Mutations in a minibinder directed at an L,D-TPase catalytic domain-containing protein

The target was an L,D-TPase catalytic domain-containing protein.

Target sequence: MTKYVNDNKIKSPTSFLLTTDLKAKQTYVFEDNKGTWKELYRWPSTIGAPVTPTITGTFHISGRKPSFGTDRYQVKHATRIKDGYYYHSVLYDPSGVRIIDDRLGEALSHGCIRLAPEHAKWIYDNILDGTTVLIH

Starting binder sequence: GGSDSEDDEELAKEFAAEISALVKELDGDIAKKLKKFVKAVKKSYKSKKALKKVEKTFQDIYKEYFKKEDAHDDEVFEEIFDLTIELFEKFLR

Nothing was measured experimentally; all structures and effects on binding were predicted by computation.

Round 1. The binder received phenylalanine in place of His72 and tyrosine in place of Phe88. His72, in a loop, had rested against target Phe68, Tyr86 and Cys112 and hydrogen-bonded to the Gly84 backbone; Phe88, in helix 4, had touched target Val51. So mutated, the binder was predicted to bind far less readily, and the starting sequence remained the working design. The complex could not be modelled reliably, leaving the cause unresolved.

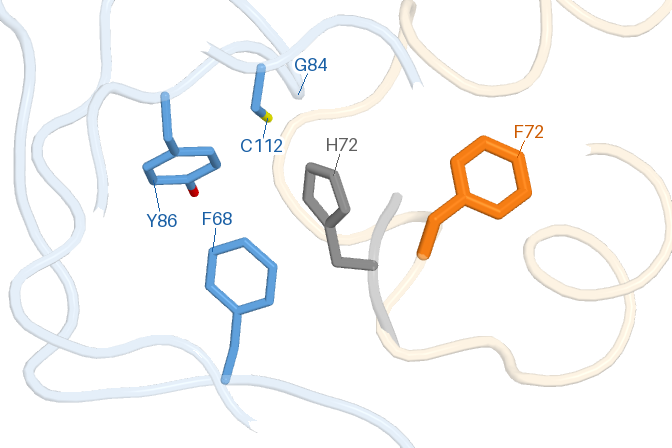
Phenylalanine in place of binder His72 is shown with target Phe68, Gly84, Tyr86 and Cys112 (old side chain gray, new orange, target blue). Dashes in these pictures mark polar contacts in a single prediction; the text follows the consensus of the predictions, so the two can differ.

Round 2. Tryptophan was put in place of binder Phe58 (helix 3), which had contacted target Val51 and Thr52, and histidine in place of Phe81 (helix 4), which had contacted target His110. In this binder, the pair greatly reduced predicted binding and was dropped. No dependable bound structure emerged to show why.

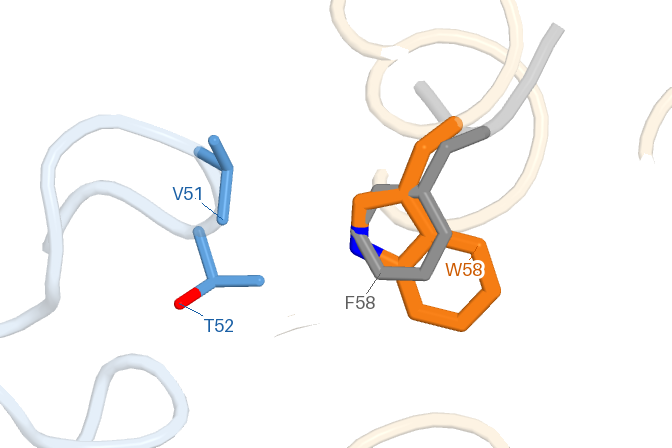
Tryptophan in place of binder Phe58 is shown with target Val51 and Thr52.

Round 3. The binder took serine in place of loop residue Lys68, whose backbone had hydrogen-bonded to that of target Gly84, and lysine in place of Glu75 (helix 4). Glu75 had touched target Thr70 and Asp71, hydrogen-bonding to the latter's backbone despite their like charges. Predicted affinity stayed essentially flat, and neither mutation was kept. Ser68 preserved the backbone bond, while binder Lys75 and Asp70 gained salt bridges to target Asp71 and Lys65, respectively. These charge pairs apparently added little.

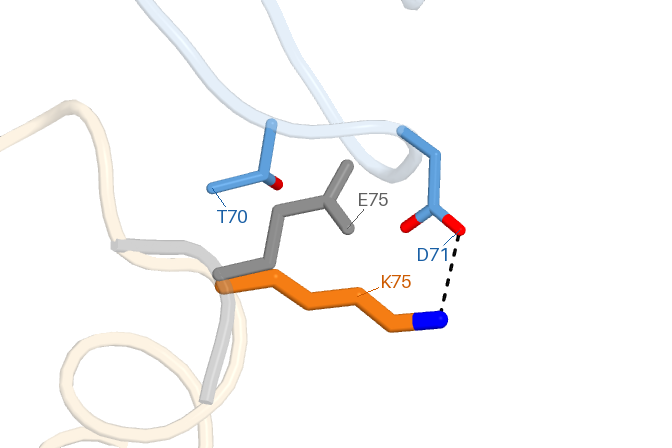
Lysine in place of binder Glu75 is shown with target Thr70 and Asp71.

Round 4. The binder's loop received phenylalanine in place of Glu69 and leucine in place of His72. Glu69 had formed a salt bridge with target Arg80 and a backbone hydrogen bond to Tyr86; His72 had engaged target Phe68, Gly84, Tyr86 and Cys112. Placed in the working design, the pair seemed highly unfavorable to modelled binding and was discarded. Phe69 touched only target Gly84, Leu72 found no lasting partner, and binder Lys68 lost its backbone bond. The nonpolar replacements probably disrupted the loop's polar anchoring.

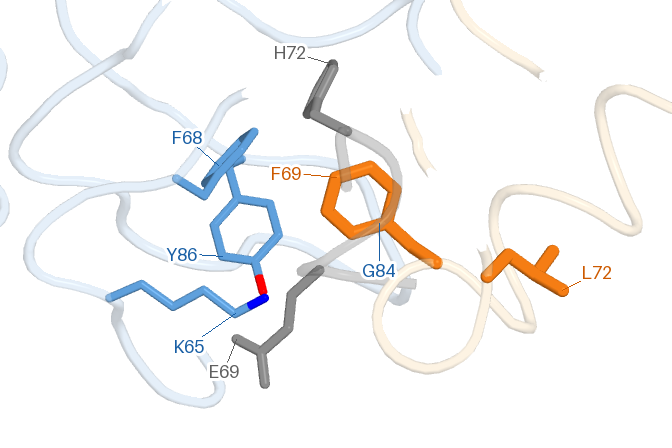
Phenylalanine in place of binder Glu69 and leucine in place of His72 are shown with target Lys65, Phe68, Gly84 and Tyr86, the old binder superposed on the new pose.

Round 5. Methionine was put in place of binder Phe66 (helix 3), which had lain against target Gly84, Tyr85 and His110 and shared a backbone hydrogen bond with Gly84. The binder was now predicted to bind far more readily and became the working design. Met66 kept all these contacts except that with His110. The contacts alone did not explain the gain, but a long, flexible nonpolar chain may have fitted better than a rigid ring.

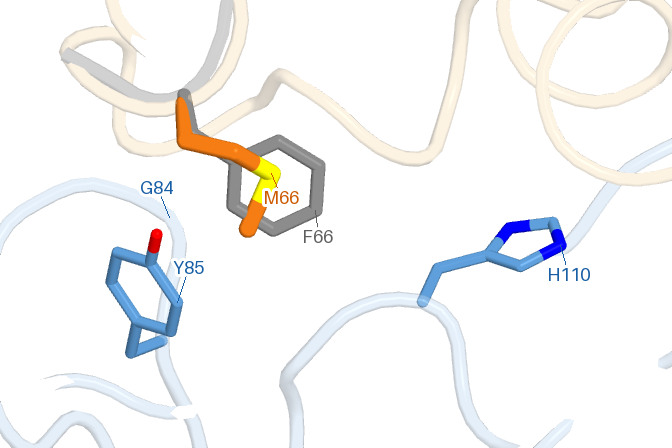
Methionine in place of binder Phe66 is shown with target Gly84, Tyr85 and His110.

Round 6. Binder helix 4 received asparagine in place of Glu75, which had touched target Thr70 and the like-charged Asp71, and aspartate in place of Glu78, which had touched target Thr70 and hydrogen-bonded to Tyr73 and His110. In this binder, the pair boosted predicted binding, and both were carried forward. Asn75 hydrogen-bonded to the backbone and side chain of target Asp71; Asp78 kept the earlier bonds and added a salt bridge to target Arg72. Shorter side chains may have suited this polar patch, though neither mutation could be credited alone.

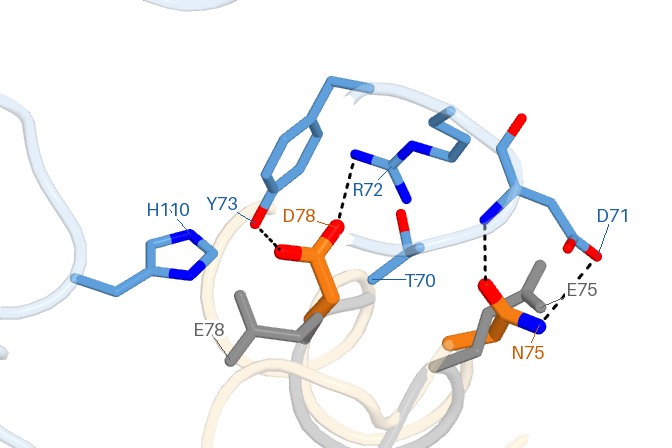
Aspartate in place of binder Glu78 and asparagine in place of Glu75 are shown with target Thr70, Asp71, Arg72, Tyr73 and His110.

Round 7. Glutamate was put in place of binder Tyr62 (helix 3), which had both pressed against and hydrogen-bonded to target Thr52, Pro53, Tyr85 and His110. Predicted affinity went sharply down, and Tyr62 was retained. Glu62 reached only target Thr52, and the binder's loop contacts shifted. A charged chain was probably a poor substitute for a ring spanning these residues.

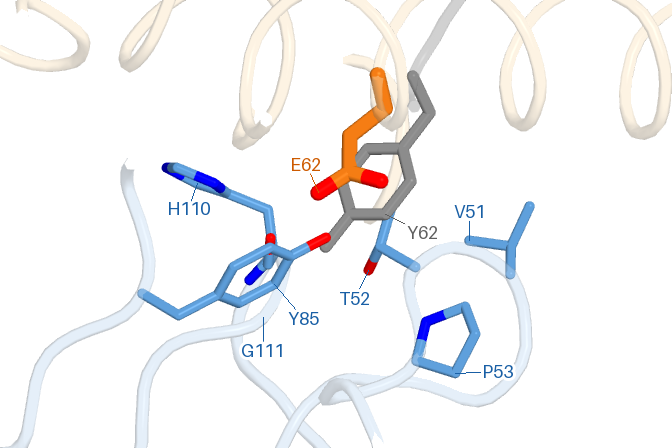
Glutamate in place of binder Tyr62 is shown with target Thr52, Pro53, Tyr85 and His110.

Round 8. The binder took histidine in place of Tyr62, whose contacts were as above, and tyrosine in place of Asp74, a loop residue that had grazed target Thr70. The pair seemed favorable to predicted binding and entered the working design. His62 lay against target Thr52, Pro53 and Tyr85 and hydrogen-bonded to the His110 backbone, while Tyr74 stayed peripheral. Binder Gln59 moved its hydrogen bond from the backbone of target Val51 to that of Pro50 and gained contact with Val51 and Pro53. The smaller ring may have let helix 3 settle better, but the mutations were not tested separately.

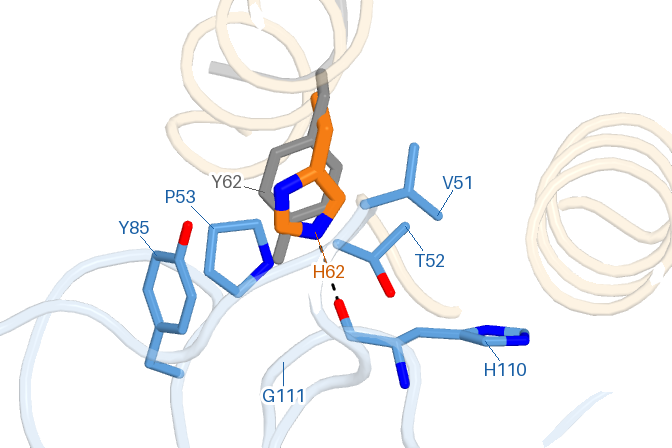
Histidine in place of binder Tyr62 is shown with target Val51, Thr52, Pro53, Tyr85 and His110.

Round 9. Methionine was put in place of binder Glu55 (helix 3) and tyrosine in place of Thr84 (helix 4); both original residues had touched target Val51. The resulting binder was predicted to bind much less readily and was set aside. Tyr84 still met Val51, but Met55 made no stable contact and binder Gln59 lost its hold on target Pro50, Val51 and Pro53. Added bulk possibly crowded this target loop.

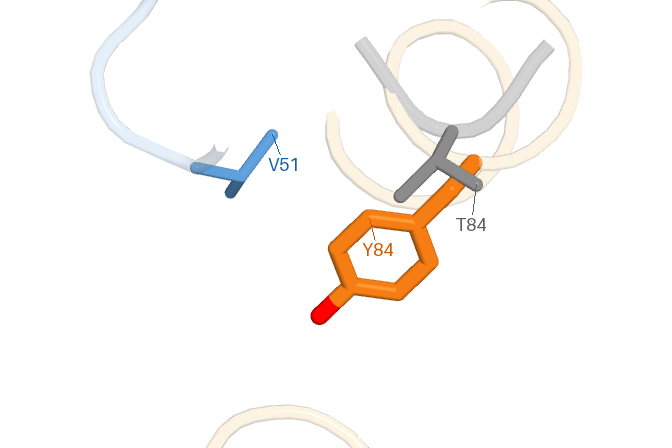
Tyrosine in place of binder Thr84 is shown with target Val51.

Round 10. Serine was put in place of binder Asp78, which had touched target Thr70, Tyr73 and His110 and formed a salt bridge with Arg72. In this binder, the mutation scarcely altered predicted binding and was not adopted. Ser78 only brushed the target, and binder Asp82 also lost its bridge to target Arg72, suggesting that these bridges were dispensable.

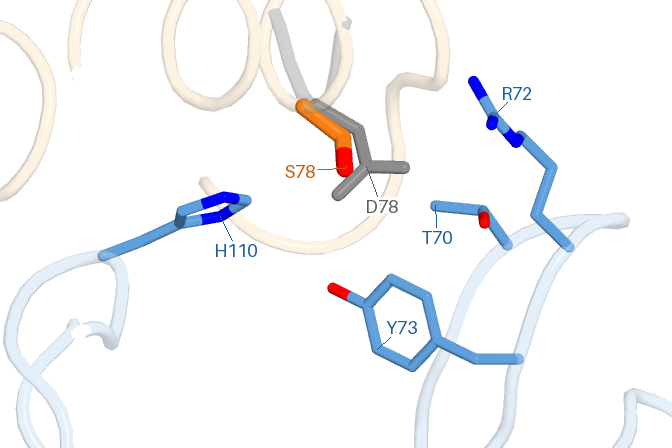
Serine in place of binder Asp78 is shown with target Thr70, Arg72, Tyr73 and His110.

Round 11. The binder received phenylalanine in place of Glu55, which had contacted target Val51, and glutamate in place of Tyr74, which had skimmed target Thr70. Computed affinity was about level, and the working design stood. Both new residues kept those contacts, with small rearrangements elsewhere. Both positions apparently allowed some variation.

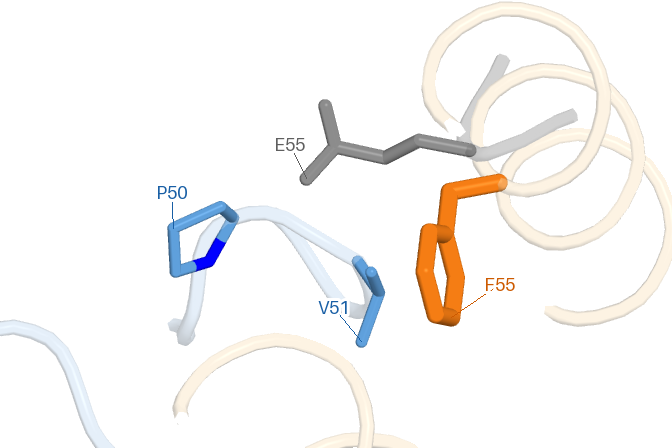
Phenylalanine in place of binder Glu55 is shown with target Pro50 and Val51.

Round 12. Asparagine was put in place of binder Glu79 (helix 4), which had leaned on target Arg72. In the working design, the mutation seemed largely inconsequential for predicted binding and was not kept. Asn79 hydrogen-bonded to the same arginine, probably exchanging one modest interaction for another.

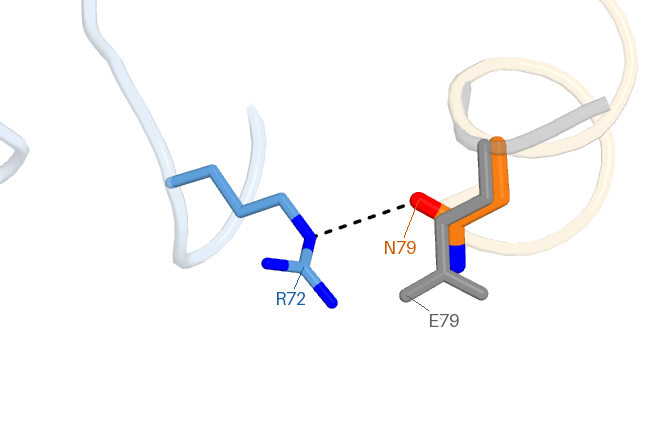
Asparagine in place of binder Glu79 is shown with target Arg72.

Round 13. The binder took glutamate in place of Phe58 and arginine in place of Phe88; both rings had rested on target Val51. With these mutations it was predicted to bind far less readily, and both were rejected. Arg88 still reached Val51, but Glu58 hardly met the target, and binder Gln59 lost target Pro50 and Pro53. Charged groups were likely ill suited to covering a nonpolar valine.

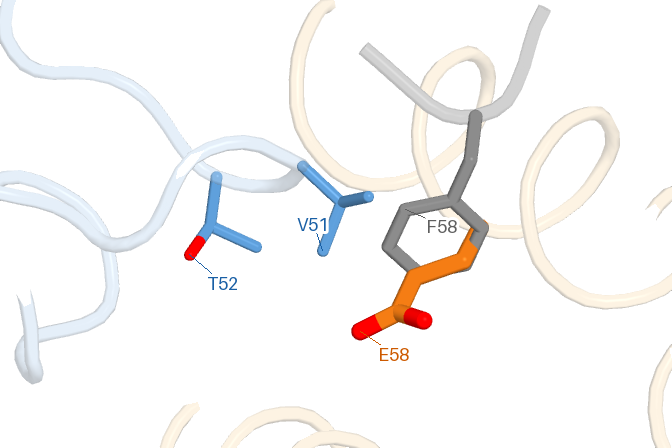
Glutamate in place of binder Phe58 is shown with target Val51 and Thr52.

Round 14. Phenylalanine was put in place of binder Asp78, the neighbor of target Thr70, Arg72, Tyr73 and His110. In this binder, the mutation left predicted binding about the same, and Asp78 stayed. Phe78 lay against target Tyr73 and His110, while target Arg72 paired with binder Glu79 instead of Asp78 and Asp82. As with serine, the result suggested that this position did not need a charge.

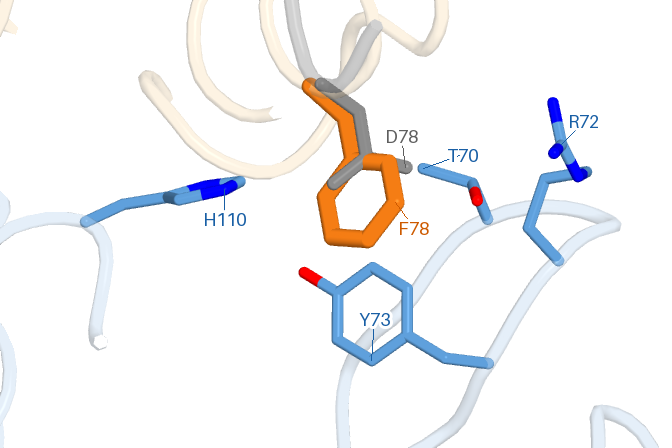
Phenylalanine in place of binder Asp78 is shown with target Thr70, Arg72, Tyr73 and His110.

Round 15. Serine was put in place of binder Met66, which had nestled against target Gly84 and Tyr85. Predicted affinity fell steeply, and Met66 was retained. Ser66 kept the backbone hydrogen bond and the Tyr85 contact but no longer pressed on Gly84. It was probably too small and polar to fill the space.

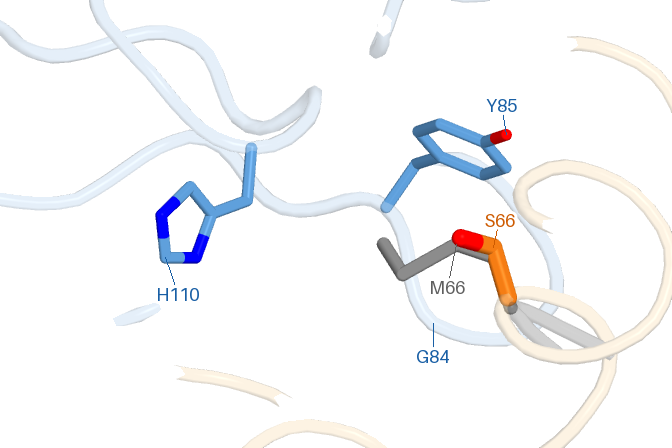
Serine in place of binder Met66 is shown with target Gly84, Tyr85 and His110.

Round 16. The binder received phenylalanine in place of Met66, beside target Gly84 and Tyr85, and arginine in place of Phe81, which had touched target Thr52 and His110. Placed in the working design, the pair seemed strongly unfavorable to predicted binding and was dropped. No reliable complex was obtained. Round 5 suggested that restoring Phe66 contributed, but the share due to Arg81 was unknown.

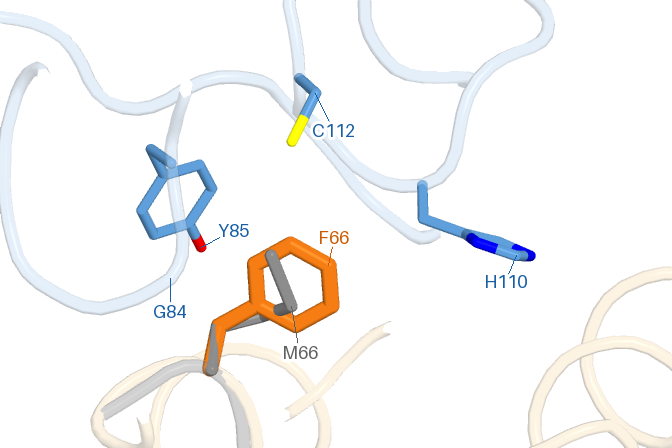
Phenylalanine in place of binder Met66 is shown with target Gly84, Tyr85, His110 and Cys112.

Round 17. Lysine was put in place of binder Tyr74, which had grazed target Thr70, and valine in place of Ile85 (helix 4), which had contacted target Ala49, Val51 and Thr52. The binder was predicted to bind much as before, and neither mutation was kept. Lys74 remained peripheral, and Val85 lost target Thr52 but retained Ala49 and Val51, apparently preserving enough nonpolar contact.

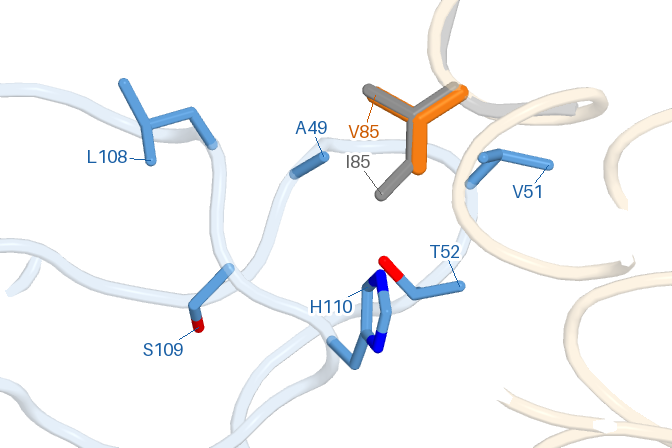
Valine in place of binder Ile85 is shown with target Ala49, Val51 and Thr52.

The best design overall came from round 8. It carried Met66, Asn75, Asp78, His62 and Tyr74 and was predicted to bind far better than the starting binder, through a confidently modelled interface.

Final binder sequence: GGSDSEDDEELAKEFAAEISALVKELDGDIAKKLKKFVKAVKKSYKSKKALKKVEKTFQDIHKEYMKKEDAHDYNVFDEIFDLTIELFEKFLR

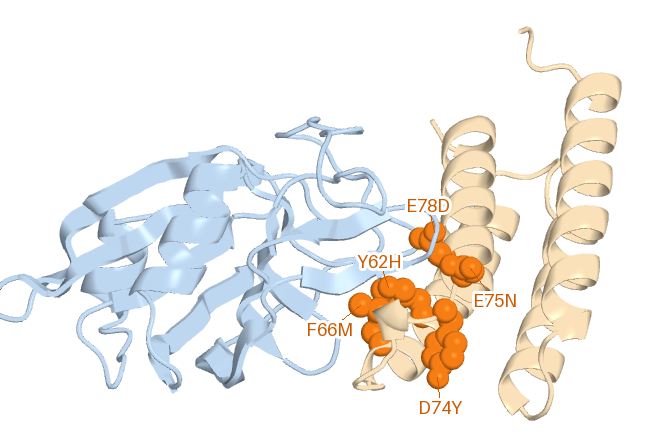
The final complex is shown with the target in pale blue, the binder in pale orange and the side chains that differ from the start as orange spheres.

Most clearly, the predictions favored a flexible nonpolar methionine at binder position 66, against target Gly84 and Tyr85, over phenylalanine or serine. At binder position 62 they favored a hydrogen-bonding ring, histidine or tyrosine, over glutamate. Paired mutations gave less certain support for keeping binder Phe58, Phe88 and a compact Thr84 around target Val51, binder Phe81 against target His110, and the binder's polar loop residues Glu69 and His72. Binder Asn75, a neutral partner for target Asp71, was favored together with Asp78. Binder positions 74, 78, 79 and 85 tolerated the substitutions tried, and extra salt bridges brought no evident predicted benefit. The predictions argued against exchanging the binder's interface rings for charged side chains, or its polar loop anchors for nonpolar ones.